User: The target is a predicted nucleic acid-binding protein with a PIN domain, from Nitrobacteraceae.

Target sequence: MIVLDASMAISWLLNEPGFSASELNEVLATNRVTVPAHWPVEIGNALLMAVRRKRIDPGRLAQISAELARLDVAIEPPIEMDELFALIEFSENQGLTLYDAAYVHLSMTSHSTLATLDEAMRQAATRLRISILPI

Starting minibinder: NRVIIPAQELYPLVWKLYKKMFKPGFTEKLKEEARKVINEIEDDIAKSDDPDNVSIKRSTYERLLKLLNQ

In silico complex, binder last:
Amino acid sequence: MIVLDASMAISWLLNEPGFSASELNEVLATNRVTVPAHWPVEIGNALLMAVRRKRIDPGRLAQISAELARLDVAIEPPIEMDELFALIEFSENQGLTLYDAAYVHLSMTSHSTLATLDEAMRQAATRLRISILPI
Amino acid sequence: NRVIIPAQELYPLVWKLYKKMFKPGFTEKLKEEARKVINEIEDDIAKSDDPDNVSIKRSTYERLLKLLNQ
Repeated sequence: MIVLDASMAISWLLNEPGFSASELNEVLATNRVTVPAHWPVEIGNALLMAVRRKRIDPGRLAQISAELARLDVAIEPPIEMDELFALIEFSENQGLTLYDAAYVHLSMTSHSTLATLDEAMRQAATRLRISILPI
Repeated sequence: NRVIIPAQELYPLVWKLYKKMFKPGFTEKLKEEARKVINEIEDDIAKSDDPDNVSIKRSTYERLLKLLNQ
């Protein structure tokens, strides 16, 4: 299982300059993807901003939708209220935003590799001995 | 002395303690103890040579289990 950070997913989908897709492509060939419940909104917002800023043509959204469907992403259920404050506590301990902490927490409890370029998430994962991508 | 425990078994127990801290009946005094135990476990995780089998202090592990039974 791979927990895929939305920003890294966008870099991969859009083939952004400087992004090396080779390691992620290899792992995706043999692994399923799981993500926190807020992941679709993060993806949607990033695509919306990319269209507004003319980074992509709106006509590409159908192609991107098909690419996302092929990933067969498992979206975790929304956190329950009795988990919210636990996640806040975890976020404080790791020095992360709540949204970023949700990725690290999911990687921890599902024993999954965390795919992210975000340095703060990578540092937290390393401290918790969670495997990260890229290596 | 130390306990060697699979990460797959340890991490769910730690998360269970995070959740328990905010359940009714978990006093502020128990929350303070839980934070200390969590910090000690996470420090031991960070120092572990084997990411799949974590070495933690036996006393820390016993305190974890005790808190989970509160």

Every structure and binding effect here is computed rather than measured.

What happens in the first trial, with F22Y/R35Q/I45V in the binder?

Advisor: The modelled interaction gets much weaker, so the starting design remains the parent sequence. In the binder's second helix, R35 forms a salt bridge with target E89, which neutral Q35 trades for a hydrogen bond to target N93. In the first helix, Y22 gains a hydrogen bond to E89 but leaves target A86. The smaller V45 keeps its neighbours, target L128 and R129. Losing the charge pair is a plausible cost, though the mutations aren't tested separately here.

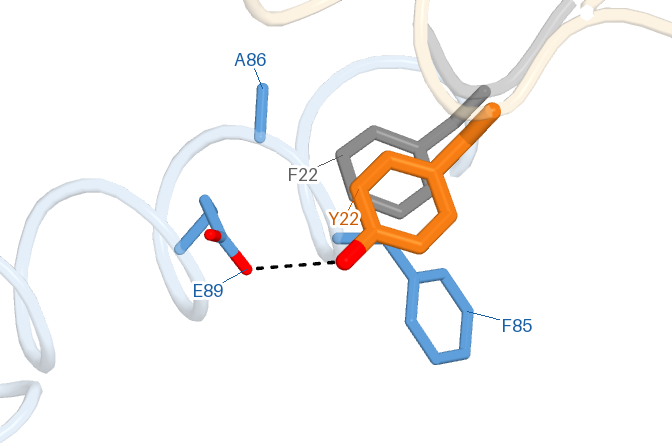
F22Y beside target F85, A86 and E89, with the old side chain in gray, the new one in orange and target residues in blue. In every panel, a dashed line is a polar contact in that particular model; some don't hold up in repeat predictions, and the text doesn't count them.

User: What about Y11F/R35M/E42D?

Advisor: This is predicted to weaken binding sharply, and is set aside. F11, in the first helix, lacks the hydroxyl that bonds Y11 to the backbone of target L128. M35 rests against target E89 but cannot form a salt bridge. The shorter D42, in the second helix, hydrogen bonds to target N93 and Q94 but no longer reaches L128. Any of these losses could contribute.

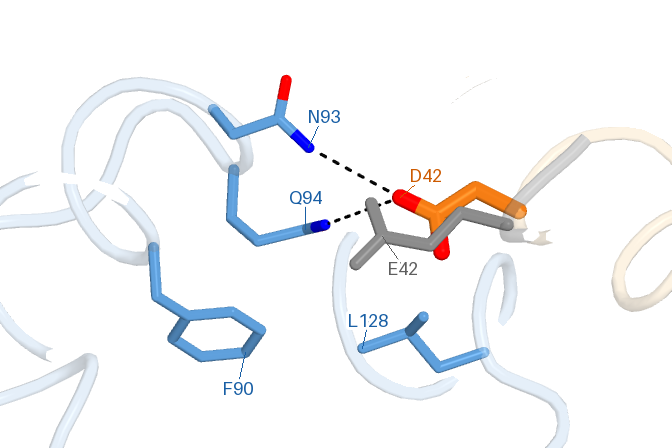
E42D with target F90, N93, Q94 and L128.

User: And D49L?

Advisor: Predicted binding stays about level, and the parent sequence is unchanged. This loop residue only grazes target R129, whether it is aspartate or leucine, so its chemistry seems to matter little.

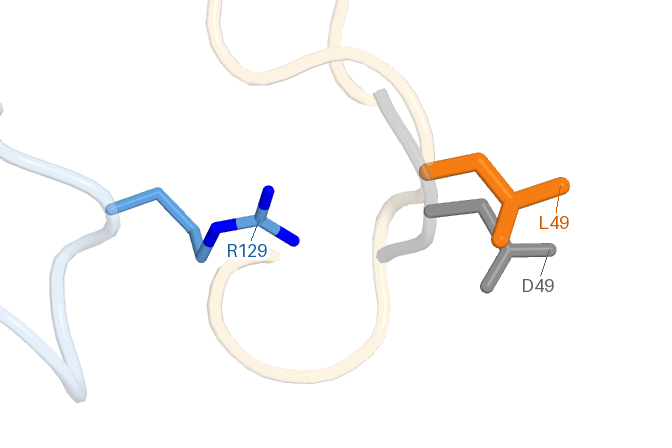
D49L near target R129.

User: What does A7L do?

Advisor: It is predicted to strengthen binding, and joins the parent sequence. A7, in the first helix, only brushes target H111, whereas leucine extends to target M108. Bringing these greasy side chains together probably buries more nonpolar surface. Binder W15 also gains a hydrogen bond to target E83.

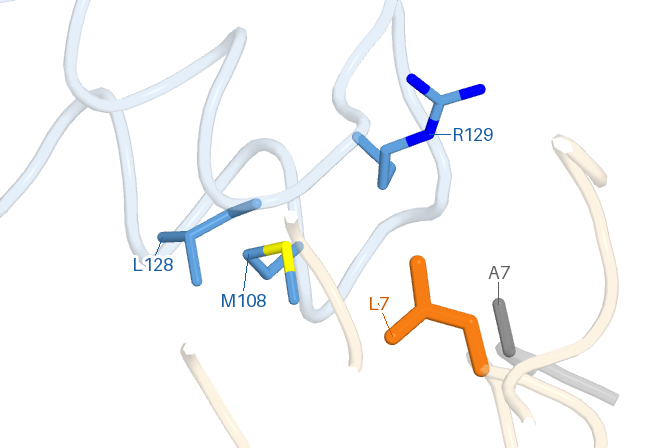
A7L with target M108, L128 and R129.

User: How does K29E fare?

Advisor: The modelled interaction hardly changes, so K29 stays. Neither side chain at this second-helix position makes lasting contact with the target, which likely explains why reversing the charge is tolerated.

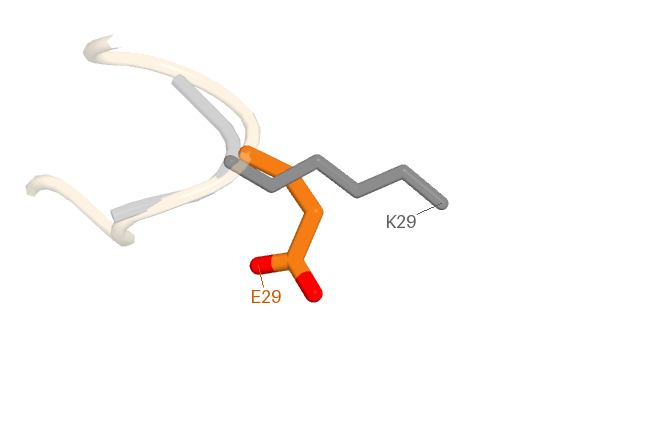
K29E, with no target residue close enough to be drawn.

User: What comes of Y11H/F22Y/S48A?

Advisor: The modelled interaction gets stronger, and all three enter the parent sequence. In the A7L design, Y11 lies among target F90, H105, M108 and T109, hydrogen bonding to H105. The smaller H11 keeps M108 and bonds to the backbone of target L128, while binder W15 takes up a bond to H105. Y22 adds a hydrogen bond to target E89. In the loop, A48 leans on target R129 where S48 made a backbone hydrogen bond, and binder L7 now meets R129 too. Better pairing of polar groups may explain the gain, but no single mutation can be credited.

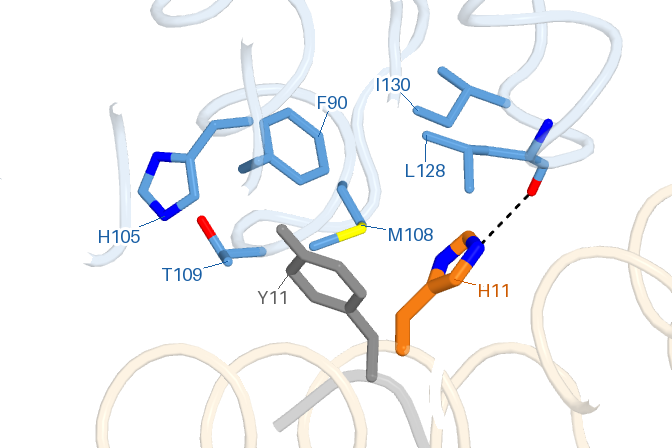
Y11H with target F90, H105, M108, T109 and L128.

User: And D44E?

Advisor: Binding is predicted to be much the same, so D44 remains. The mutation lengthens an acidic side chain in the second helix, but neither form settles against the target.

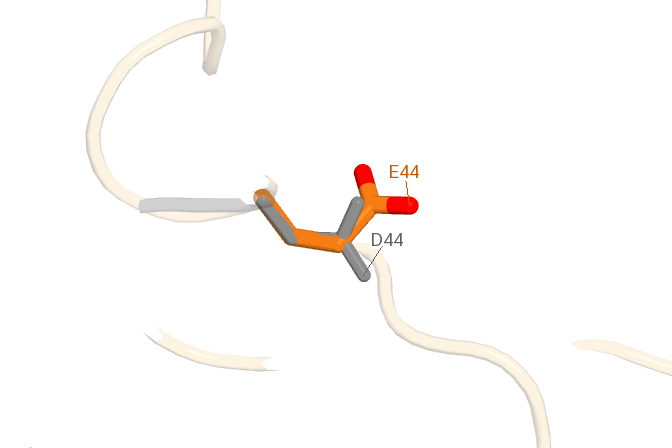
D44E, with no target residue within drawing range.

User: What about D50N?

Advisor: It makes little difference to predicted binding and isn't kept. The loop residue loses its backbone hydrogen bond with target R129, while the backbones of binder I45 and A46 pick up bonds to that arginine. The new partners may make up for the old one.

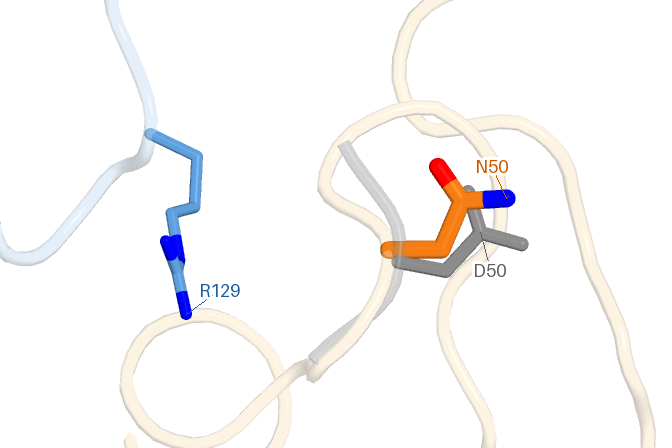
D50N near target R129.

User: How does H11F turn out?

Advisor: The modelled interaction gets weaker, so H11 stays. Phenylalanine spreads across target H105, M108 and T109, but has no polar group to bond with the backbone of target L128. Binder W15 also loses its hydrogen bond to H105. This suggests that a side chain able to hydrogen bond suits the spot better than a purely nonpolar ring.

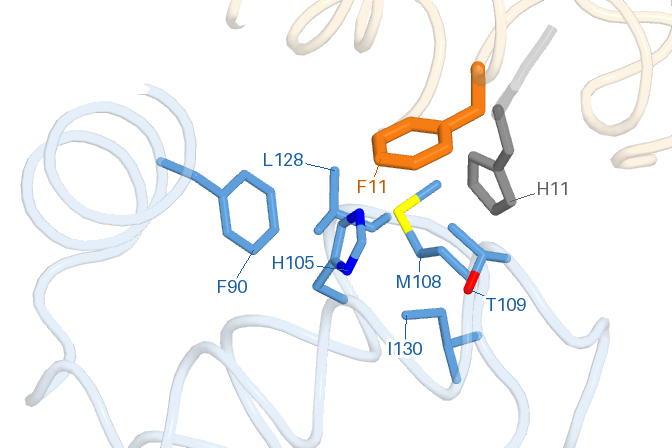
H11F with target H105, M108, T109 and L128.

User: What does E42Q do?

Advisor: Predicted binding is essentially unchanged, and the parent sequence keeps E42. Glutamine preserves the hydrogen bond to target Q94 and the contact with L128, and adds a bond to target N93. The negative charge therefore appears dispensable.

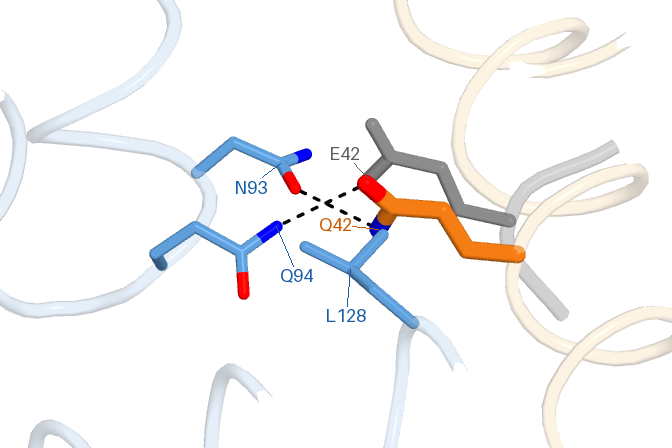
E42Q with target N93, Q94 and L128.

User: And E42F/I45R/V54L?

Advisor: Together they are predicted to weaken binding, and none is retained. F42 gives up the hydrogen bond to target Q94 and lies against target R127 and L128. I45 nestles against L128 and R129, but R45 has no stable target contact, perhaps because its positive charge is unwelcome near the target's arginines. L54, on a strand, reaches R129. Losing the isoleucine's packing is a likely cost, though it isn't isolated.

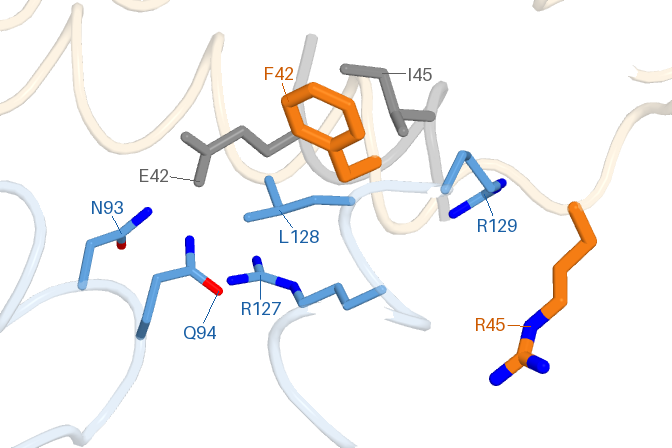
E42F and I45R with target Q94, R127, L128 and R129.

User: What happens with L7F?

Advisor: The modelled interaction becomes far weaker, so L7 stays. Both side chains touch target R129, whose backbone hydrogen bond partner shifts from binder D50 to A46. The contacts don't explain so large a drop, although the rigid ring may fit less easily than leucine.

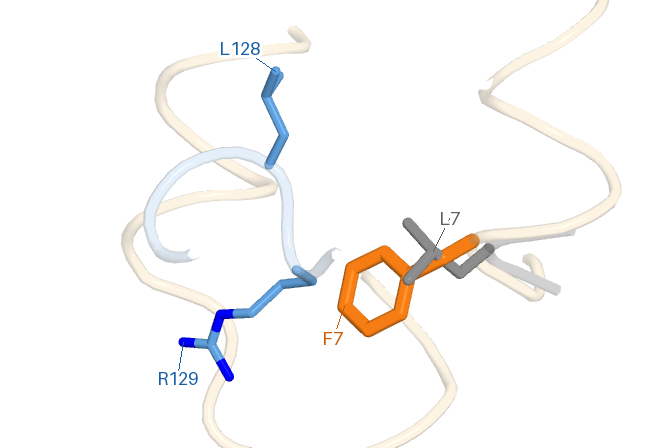
L7F with target L128 and R129.

User: What about K19R/N39V/A46M?

Advisor: The predictions show no real change, and the parent sequence stands. R19, in the first helix, preserves the lysine's salt bridge with target E83. In the second helix, V39 loses only a glancing contact with target N93, and M46 keeps the alanine's backbone hydrogen bond and contact with target R127. The main interactions survive, which fits the result.

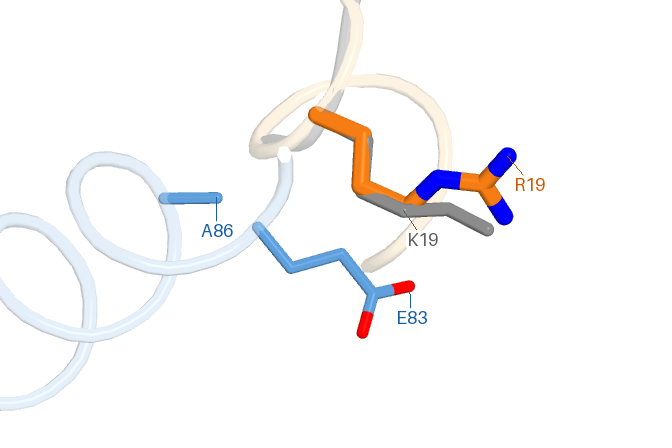
K19R with target E83 and A86.

User: How does W15F/I45V fare?

Advisor: The pair is predicted to weaken binding greatly and is dropped. W15, in the first helix, spans target A86, L87, H105 and T109 and hydrogen bonds to H105. The smaller F15 touches only F90 and H105 and has no ring NH to donate. V45 still meets target L128 and R129, with less bulk. The tryptophan looks like the greater loss, but I45V also appears in the much weaker prediction of the first trial and may share the blame.

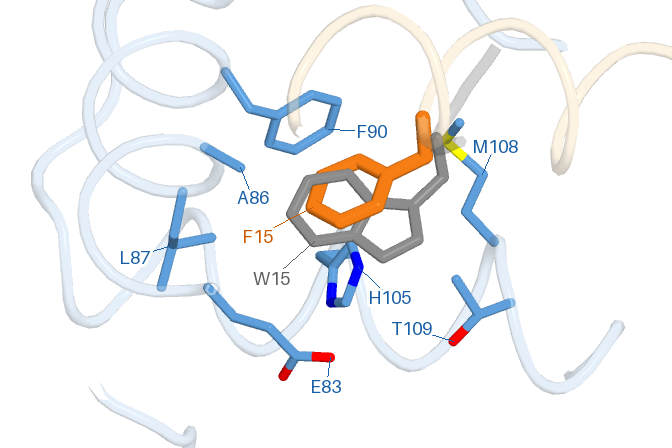
W15F with target A86, L87, F90, H105 and T109.

User: And L7I/E42Y?

Advisor: These are predicted to strengthen binding, and both pass into the parent sequence. I7 stays against target R129, as leucine did. Y42 trades the hydrogen bond to target Q94 for a ring laid against N93 and L128. Binder H11 now also rests on L128, and W15 meets target F90 while switching its hydrogen bond from H105 to E83. Closer packing around L128 may be the benefit, though the two mutations' shares are unknown.

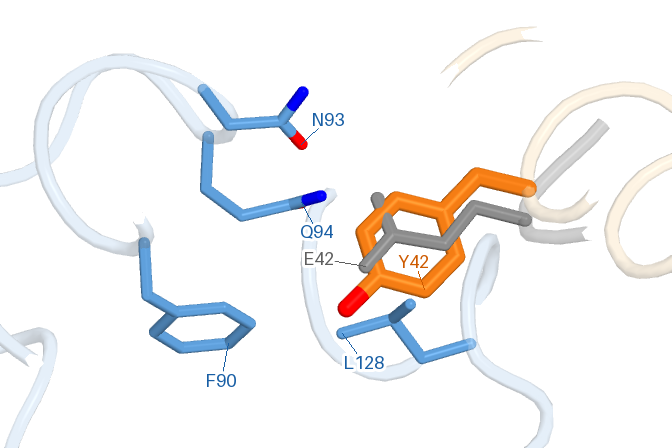
E42Y with target F90, N93, Q94 and L128.

User: What does Y42W do?

Advisor: The modelled interaction weakens, so Y42 remains. Tryptophan still touches target L128 and hydrogen bonds to N93, but binder H11 loses its packing against L128, and W15 its bond to target E83. The larger ring may disturb the fit of its neighbours.

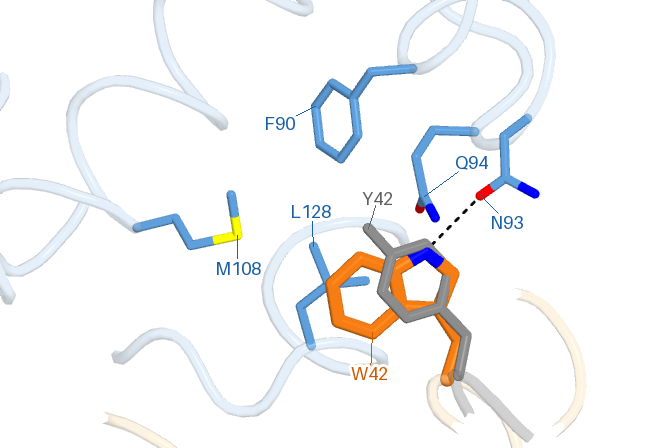
Y42W with target F90, N93, Q94, M108 and L128.

User: What comes of Y18F/A46F/A48L?

Advisor: They are predicted to weaken binding substantially, leaving the parent sequence as it is. F18, in the first helix, keeps the tyrosine's contacts with target A86, E89 and F90 and adds N93. F46 lies against target T126 and R127 but loses the alanine's backbone hydrogen bonds to R127 and R129. L48 retains its backbone bond to R129, while binder I7 loses touch with that residue. Extra bulk may unseat this edge of the interface, though the mutation responsible is uncertain.

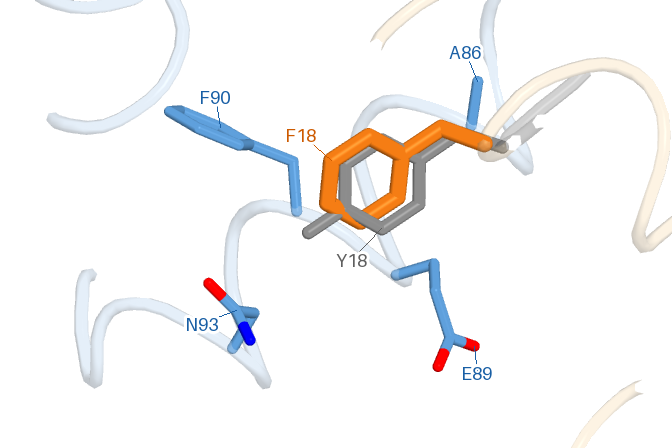
Y18F with target A86, E89, F90 and N93.

User: Which design is best overall, and what does this target want from a binder?

Advisor: The best carries A7I/Y11H/F22Y/E42Y/S48A relative to the start. Its modelled interaction is much stronger, and the interface is predicted with confidence.

Final sequence: NRVIIPIQELHPLVWKLYKKMYKPGFTEKLKEEARKVINEIYDDIAKADDPDNVSIKRSTYERLLKLLNQ

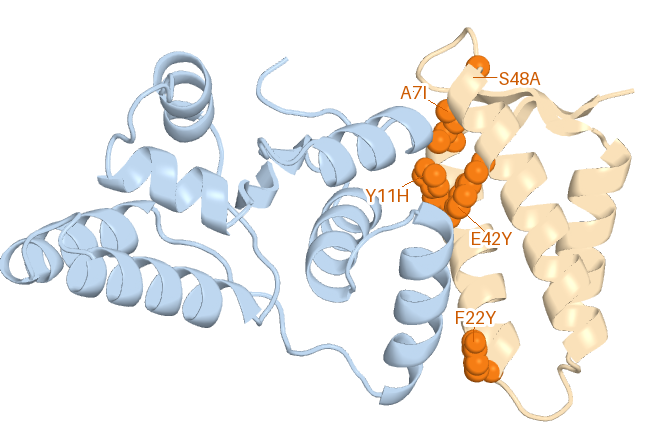
The final complex, with the target in pale blue, the binder in pale orange and side chains that differ from the start as orange spheres.

The predictions favor a first helix that lays aromatic side chains along the target's helical surface: W15 against A86, L87, F90 and H105, Y18 against E89 and F90, and Y22 against F85 and E89. Binder position 11 does better with histidine, which hydrogen bonds to the target's L128 backbone, than with phenylalanine. Position 7 suits a branched aliphatic residue, leucine or isoleucine, and phenylalanine is one to avoid.

They also favor positive charges opposite the target's acids, with lysine or arginine at binder position 19 for E83 and arginine at 35 for E89. Around target R127, L128 and R129, the preferred binder has tyrosine rather than tryptophan at 42, isoleucine at 45, and alanines at 46 and 48 whose backbones make hydrogen bonds, although methionine appears tolerated at 46.

Removing R35, shrinking W15, replacing I45, and adding bulk at both 46 and 48 all accompany weaker predicted binding, though only in combination with other mutations. The changes tried at binder positions 29, 44, 49 and 50 leave predicted binding about the same.